The binder covers a patch of exposed strands and neighboring loops on a bacterial cupin domain-containing protein. It is a 63-residue helical minibinder, and each variant below is compared with the parent sequence, meaning the best design so far. All structures and binding effects are predictions from modelled interfaces, not measurements.

Target: MEAHTFELKTPYLKKGRSHKILAQTDLMNVAIKYYNEGGENTLHAHPTEDHVFIVLDGEATFYNKEGAATVVRKGQGILIPKKWYYWFQNTGGKPLIILRFGASRERGMIARTGTDGKPLSSRSAENKHVDAVPIEGSYWSL

Starting binder: MSEPERLADQLAQDFQDGKLTAFQVKREVYAAAMAEPQGLGYYPARDRLRERLGDDFVMEYLN

Predicted structure:
């Protein structure tokens, strides 16, 4: 595997959401995500993967297992350790651009688990079920 | 069927045929998603894999 470069750049969307993978190795991955509205609407945890989220534009509110809210805005980040239950949503009234790092020491990792230890459905009534429609020639970038 | 969905369909078949492990399917989906300049292919591919291999496969091996 060789070094490669990537840009923090993703299309603006008329509707839907996106998850652009910028980099990966056996141990880590980096994605830039776009949310018009909604987010991860169900409480979940990642059994083997630590995550860091960094808000590049807009605002995300993260909720823990008890429902306590933490607002993360542009230039701020949050560490979500493996096995820590959380969910989040776009609360900024404009597109949320969020960078996600995932890291795990285990190959063949399990992506996430529900509150009772069972996998959750990632379906929701929000943008998660709408095909992404890009705005032609329009990109978010730093 | 879009290109990401066609790839996912082929990877699912190869997994069911024992030609690929679940880890290899994940690596191929991520590699294809990285190569697609608009970043719009990951969720369609993941959704197709869910249809072919079930919710548990996606929840266990994909983010």
């Amino acid at each position: 595997m060789e070094a490669h470069t990537f840009e923090l750049k993703t299309p603006y969307l008329k509707k839907g959401r996106s998850h652009k993978i910028l980099a990966q190795t056996d141990l880590m991955n980096v994605a830039i995500k776009y949310y018009n509205e909604g987010g991860e609407n169900t409480l979940h945890a990642h059994p083997t993967e630590d995550h860091v989220f960094i808000v590049l534009d807009g605002e995300a509110t993260f909720y823990n297992k008890e429902g306590a809210a933490t607002v993360v805005r542009k230039g701020q980040g949050i560490l979500i350790p493996k096995k820590w239950y959380y969910w989040f949503q776009n609360t900024g009234g404009k597109p949320l651009i969020i960078l996600r790092f995932g890291a795990s020491r285990e190959r063949g990792m399990i992506a996430r688990t529900g509150t009772d230890g069972k996998p959750l459905s990632s379906r929701s009534a929000e943008n998660k079920h709408v095909d992404a429609v890009p705005i032609e020639g329009s990109y978010w970038s730093l | 069927m879009s290109e990401p969905e066609r790839l996912a369909d082929q990877l699912a078949q190869d997994f069911q045929d024992g030609k690929l492990t679940a880890f290899q399917v994940k690596r191929e989906v991520y590699a294809a998603a990285m190569a697609e300049p608009q970043g719009l292919g990951y969720y369609p591919a993941r959704d197709r894999l869910r249809e072919r291999l079930g919710d548990d496969f996606v929840m266990e091996y994909l983010n």

Does combining R27H, L40Q, V58M and L62I improve predicted recognition of the target?

Prediction: No, recognition worsens, and no reliable pose emerges. In the parent, Arg27 hydrogen-bonds to target Gln24 and pairs with target Asp26, while Leu40 rests on target Pro134. Shorter, mostly neutral histidine and polar glutamine may serve these roles poorly. Positions 58 and 62 had no steady contacts.

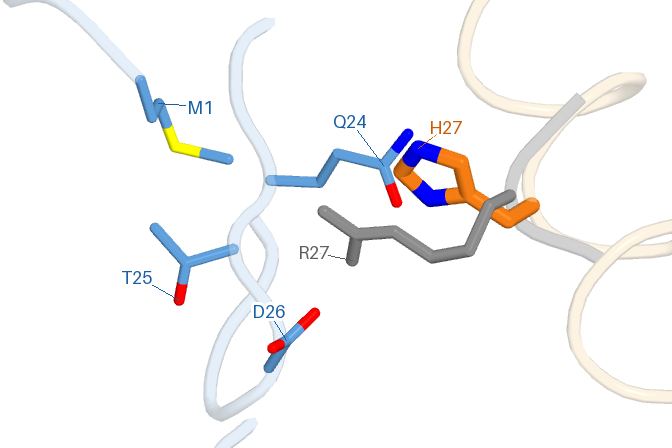
R27H overlaid on the parent's pose near target Gln24 and Asp26, with the old side chain gray, the new one orange and target residues blue. These views use one predicted model apiece and draw its polar contacts as dashes; the description keeps to bonds found in a majority of the models.

What would you expect Y42K, E60N, Y61R and L62I to do to binding?

Prediction: Probably weaken it. The model cannot place this variant confidently. Tyr42, in binder helix 3, lay against target His19 and Ile21, and lysine may be a poor substitute for its ring. The other positions touched the target lightly at most.

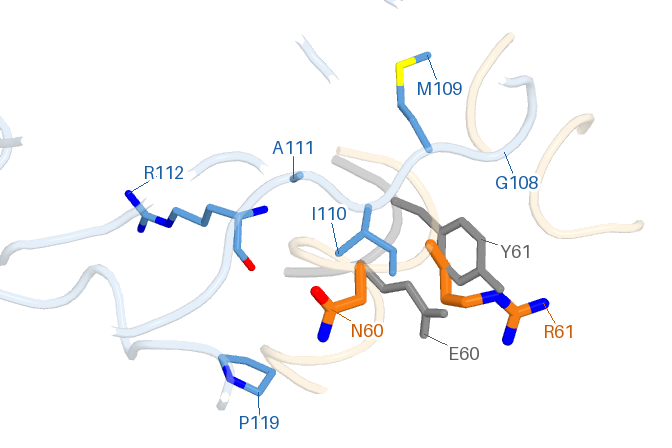
E60N and Y61R overlaid on the parent's pose, near target Gly108 to Arg112.

How would you describe the predicted impact of Q16R, K26R, M59Q and L62F?

Prediction: Positive, most likely, so this becomes the parent sequence. Arg26 in helix 2 forms a salt bridge with target Glu49, where lysine had no steady partner. Gln59 stays against target Leu120 but loses methionine's contacts with target Ala111 and Pro119. Positions 16 and 62 remain unengaged. Arginine's longer reach may help, though no swap is tested alone.

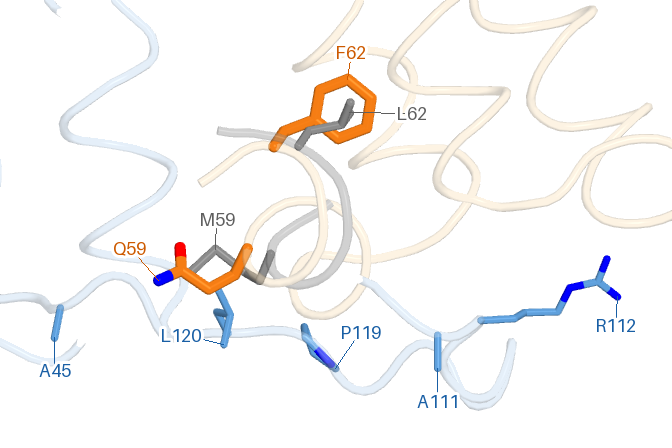
M59Q and L62F near target Ala111, Pro119 and Leu120.

Do F23K, G39D, Q59F and Y61M improve predicted recognition?

Prediction: No, it worsens sharply, leaving no dependable pose. Phe23 sat against target Asp26 and Gly108, and Gln59 against target Leu120, while Gly39 and Tyr61 only grazed the surface. Losing the ring at 23, or the flexibility of the loop glycine, could be responsible.

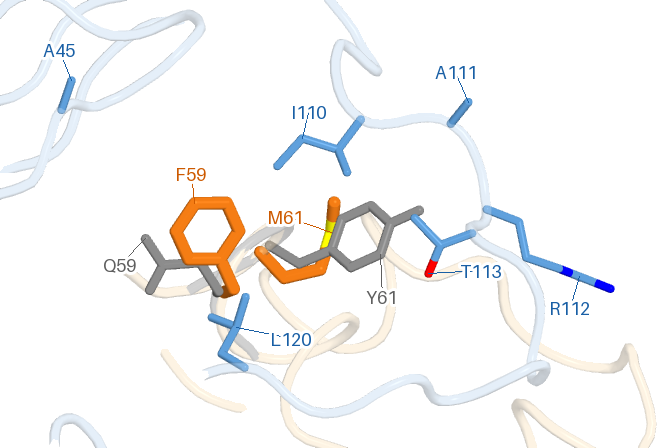
Q59F and Y61M overlaid on the parent's pose, near target Arg112 and Leu120.

What should Q38Y with Y42I do to predicted binding strength?

Prediction: Probably weaken it, and the pose is uncertain. The binder's loop residue Gln38 touched target Pro11 and hydrogen-bonded to target Tyr139, a fit that bulkier tyrosine may spoil. Branched isoleucine also removes the flat ring that covered target His19 and Ile21.

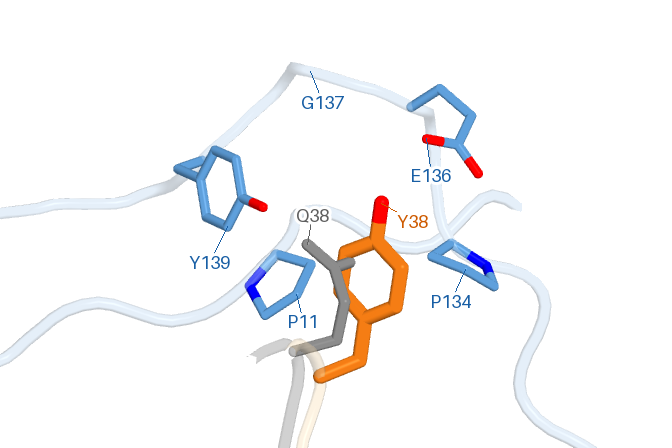
Q38Y near target Pro11 and Tyr139.

What is the expected impact of R26F and Y30Q?

Prediction: Negative, most likely, with no trustworthy pose. Phenylalanine cannot reproduce Arg26's salt bridge to target Glu49. Glutamine offers less nonpolar surface than Tyr30, which spanned target Ile21, Gln24 and Asn29. Either loss could matter.

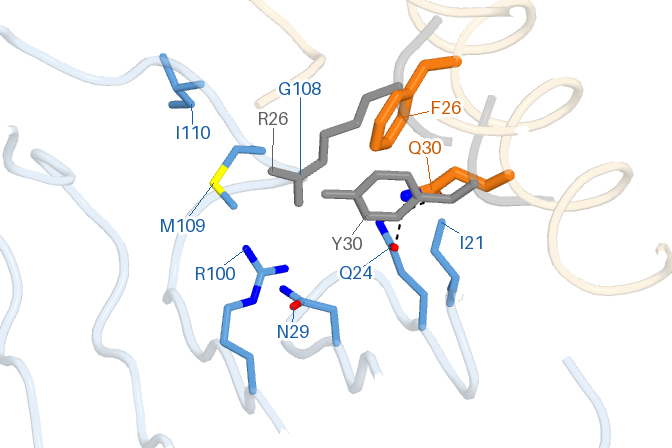
Y30Q and R26F near target Ile21, Gln24, Asn29 and Ile110.

Does A33S confer better predicted recognition?

Prediction: Yes, by a large margin, and it joins the parent sequence. Ala33 in helix 2 simply rested on target Ile21. Serine keeps that contact and adds hydrogen bonds involving the backbone, to target Lys20 and Ile21. The binder's Glu36 also gains a backbone hydrogen bond to Lys20. A small hydroxyl seems well suited to this strand, satisfying exposed backbone groups without crowding them.

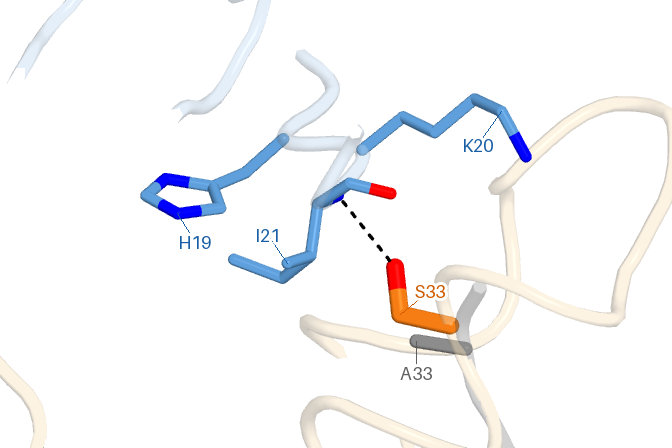
A33S beside target His19, Lys20 and Ile21.

What would you expect of binding after P4A and A32Y?

Prediction: It probably strengthens, and both swaps are carried forward. Neither position steadily touches the target, before or after, so direct contacts do not explain the gain. Elsewhere, the binder's Leu40, Tyr43 and Arg50 pick up target Pro11, His129 and Arg123 respectively, while Gln38 loses its hold on target Pro11 and Tyr139.

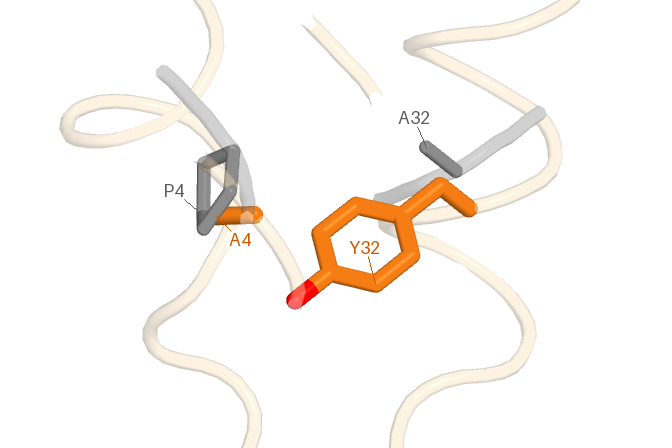
P4A and A32Y, with no target residue close enough to draw.

How would you rate the predicted effect of F23E, S33G, D55Y and E60V?

Prediction: Strongly negative, most likely. Gly33 lacks serine's hydrogen bonds and only brushes target Ile21, and Glu36's bond to target Lys20 disappears. Glu23 gives up phenylalanine's packing on target Asp26 and Arg107. Tyr55 leans on target Ser121 but loses aspartate's hydrogen bond to it and contact with target Arg123. Position 60 stays peripheral. New bonds from the binder's Tyr43 and Asp47 apparently cannot compensate.

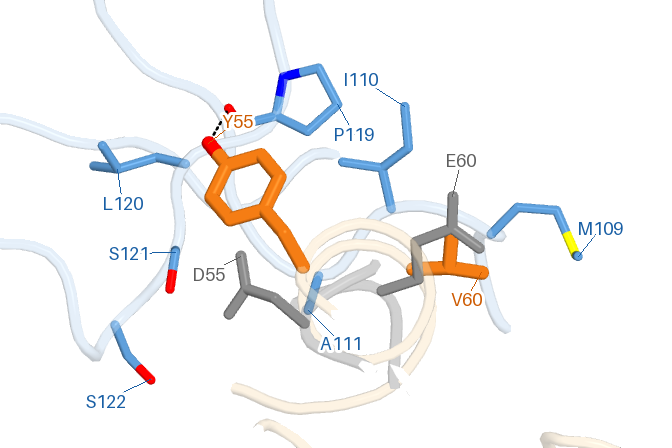
D55Y and E60V near target Met109 to Ala111 and Pro119 to Ser122.

Do R26D, M34Q, L40D and D55H improve modelled recognition?

Prediction: No, it becomes much worse, and the pose is unresolved. Met34 lay across target His4 and Ile21 through Gln24, Leu40 against target Pro11 and Pro134, and Arg26, in this parent, against target Ile110. More polar or shorter replacements plausibly undermine that packing. His55 also replaces the aspartate bonded to target Ser121.

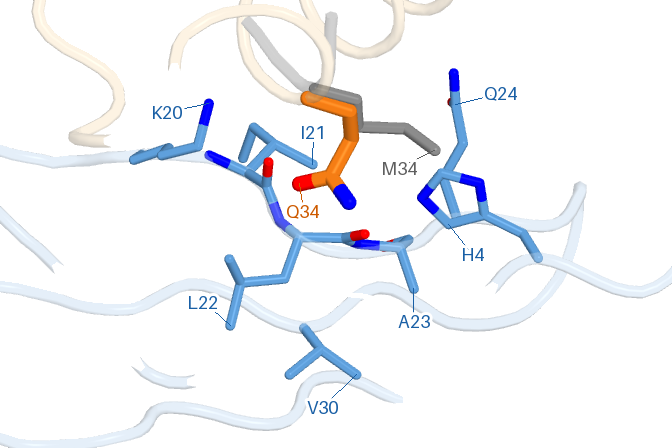
M34Q overlaid on the parent's pose, near target His4 and Lys20 to Gln24.

What do you expect G39D and Y42F to do to binding?

Prediction: Probably weaken it greatly. The pose shifts: Phe42 keeps target His19 but loses Ile21, and Asp39 finds no steady partner. The binder's hydrogen bonds from Glu36 to target Lys20 and from Arg50 to target Ser122 vanish, as does Phe23's contact with target Asp26. The loop may need glycine, or position 42 its hydroxyl; this pair cannot distinguish them.

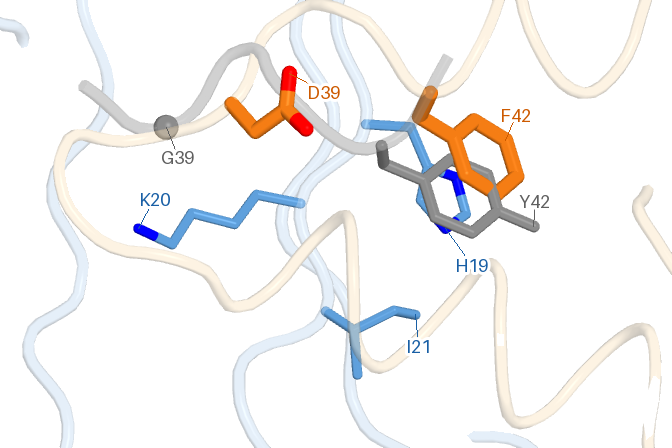
Y42F and G39D near target His19, Lys20 and Ile21.

How would you describe the predicted impact of Q59F and Y61T?

Prediction: Negligible, most likely, so the parent stays. In helix 4, Phe59 covers target Pro119 through Ser121 as glutamine did, minus a hydrogen bond to the Ser121 backbone. Thr61 retains tyrosine's contact with target Met109, and the binder's Asn63 gains a bond to target Glu49. This end of the binder seems tolerant.

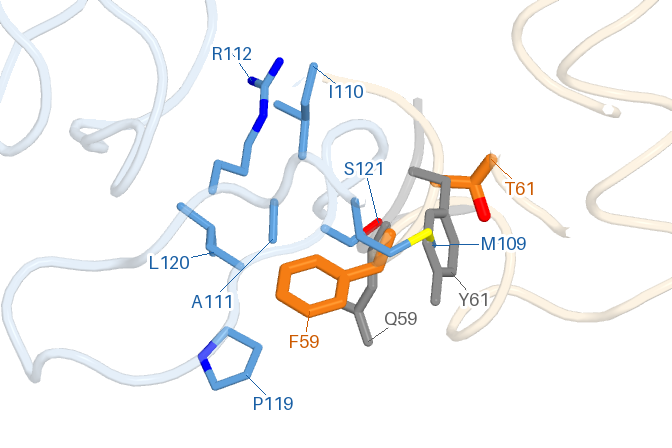
Q59F and Y61T near target Met109 and Pro119 to Ser121.

Do Y30F, Y43I, E60L and F62Y improve predicted recognition?

Prediction: No, recognition is essentially unaffected, and the swaps are not kept. Phe30 preserves tyrosine's contacts, suggesting the hydroxyl is dispensable. Ile43 still covers target Arg17 through His19, though it no longer reaches His129. Positions 60 and 62 contribute little contact in either form.

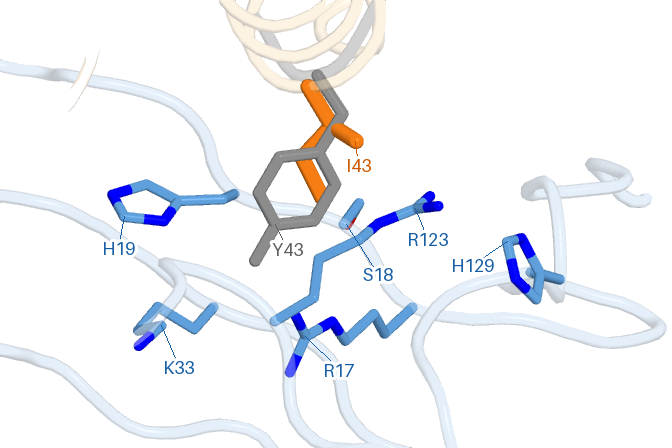
Y43I near target Arg17, Ser18, His19 and His129.

What would you expect R27K to do to binding strength?

Prediction: Probably nothing, and Arg27 stays. Lysine maintains both the backbone hydrogen bond to target Gln24 and the salt bridge to target Asp26, so either positive side chain appears adequate. Arginine's close approach to the like-charged target Arg107 disappears without clear benefit.

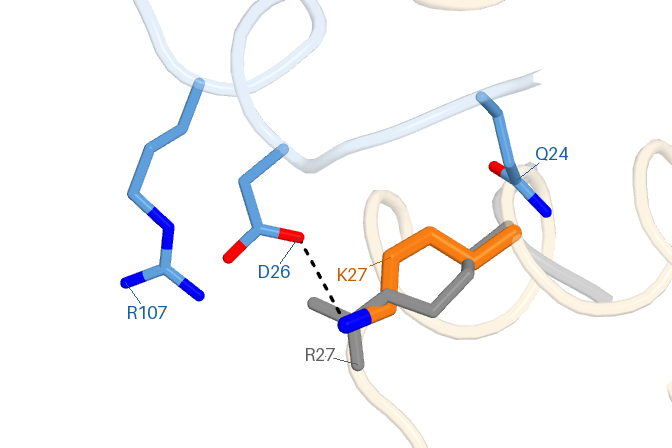
R27K near target Gln24, Asp26 and Arg107.

What is the expected impact of M34F, Y43T, E60I and N63Y?

Prediction: Very negative, most likely, with no convincing pose. Rigid phenylalanine may not fit where flexible Met34 followed target Ile21 through Gln24. Threonine may also be too small to replace Tyr43 over target Arg17 through His19. Glu60 and Asn63 made only glancing contacts.

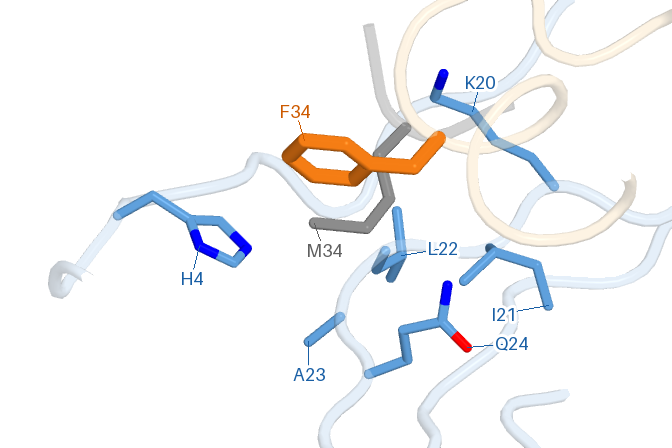
M34F near target His4 and Lys20 to Gln24.

Do Y30I, M34F, Q38S and E60K improve predicted recognition?

Prediction: No, it falls steeply, and the model settles on no pose. Isoleucine removes the ring at 30 that covered target Ile21, Gln24 and Asn29, while Gln38 and Glu60 were marginal. M34F again accompanies a large loss, which casts suspicion on it without isolating it.

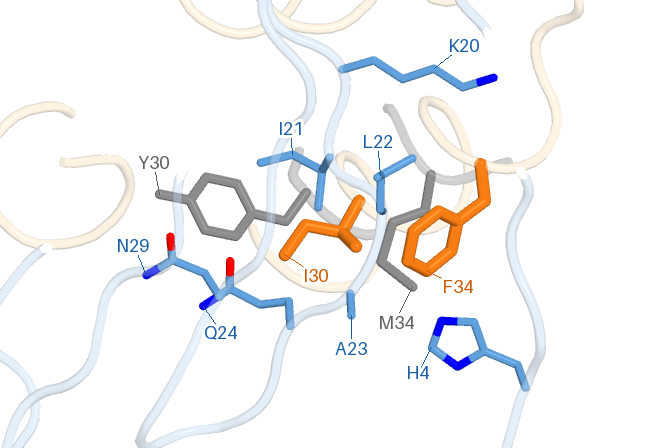
M34F and Y30I near target His4, Ile21, Gln24 and Asn29.

The best design carries P4A, Q16R, K26R, A32Y, A33S, M59Q and L62F. It has a confidently modelled interface and is predicted to bind far better than the start.

Final binder: MSEAERLADQLAQDFRDGKLTAFQVRREVYAYSMAEPQGLGYYPARDRLRERLGDDFVQEYFN

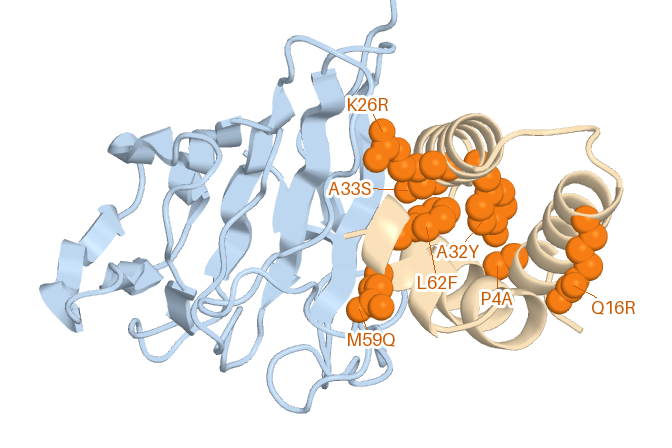
The final complex, with the target pale blue, the binder pale orange and side chains that differ from the start as orange spheres.

The predictions favor a binder that packs along the target's Arg17 to Gln24 stretch and hydrogen-bonds to its backbone. The clearest preference is serine at binder position 33, facing target Lys20 and Ile21. Around it, they favor flexible methionine at 34, an aromatic ring at 30, tyrosine at 42, a sizeable hydrophobic group at 43, and arginine or lysine at 27 opposite target Asp26.

The binder's Phe23, Arg26, Leu40, Arg50 and Asp55 extend the interface onto the target's loops, while positions 59 to 62 look more forgiving. The changes to avoid are charges at 23, 39, 40 or 42, loss of the ring at 30, and replacement of Ser33 or Met34, although these warnings all come from swaps made in combination.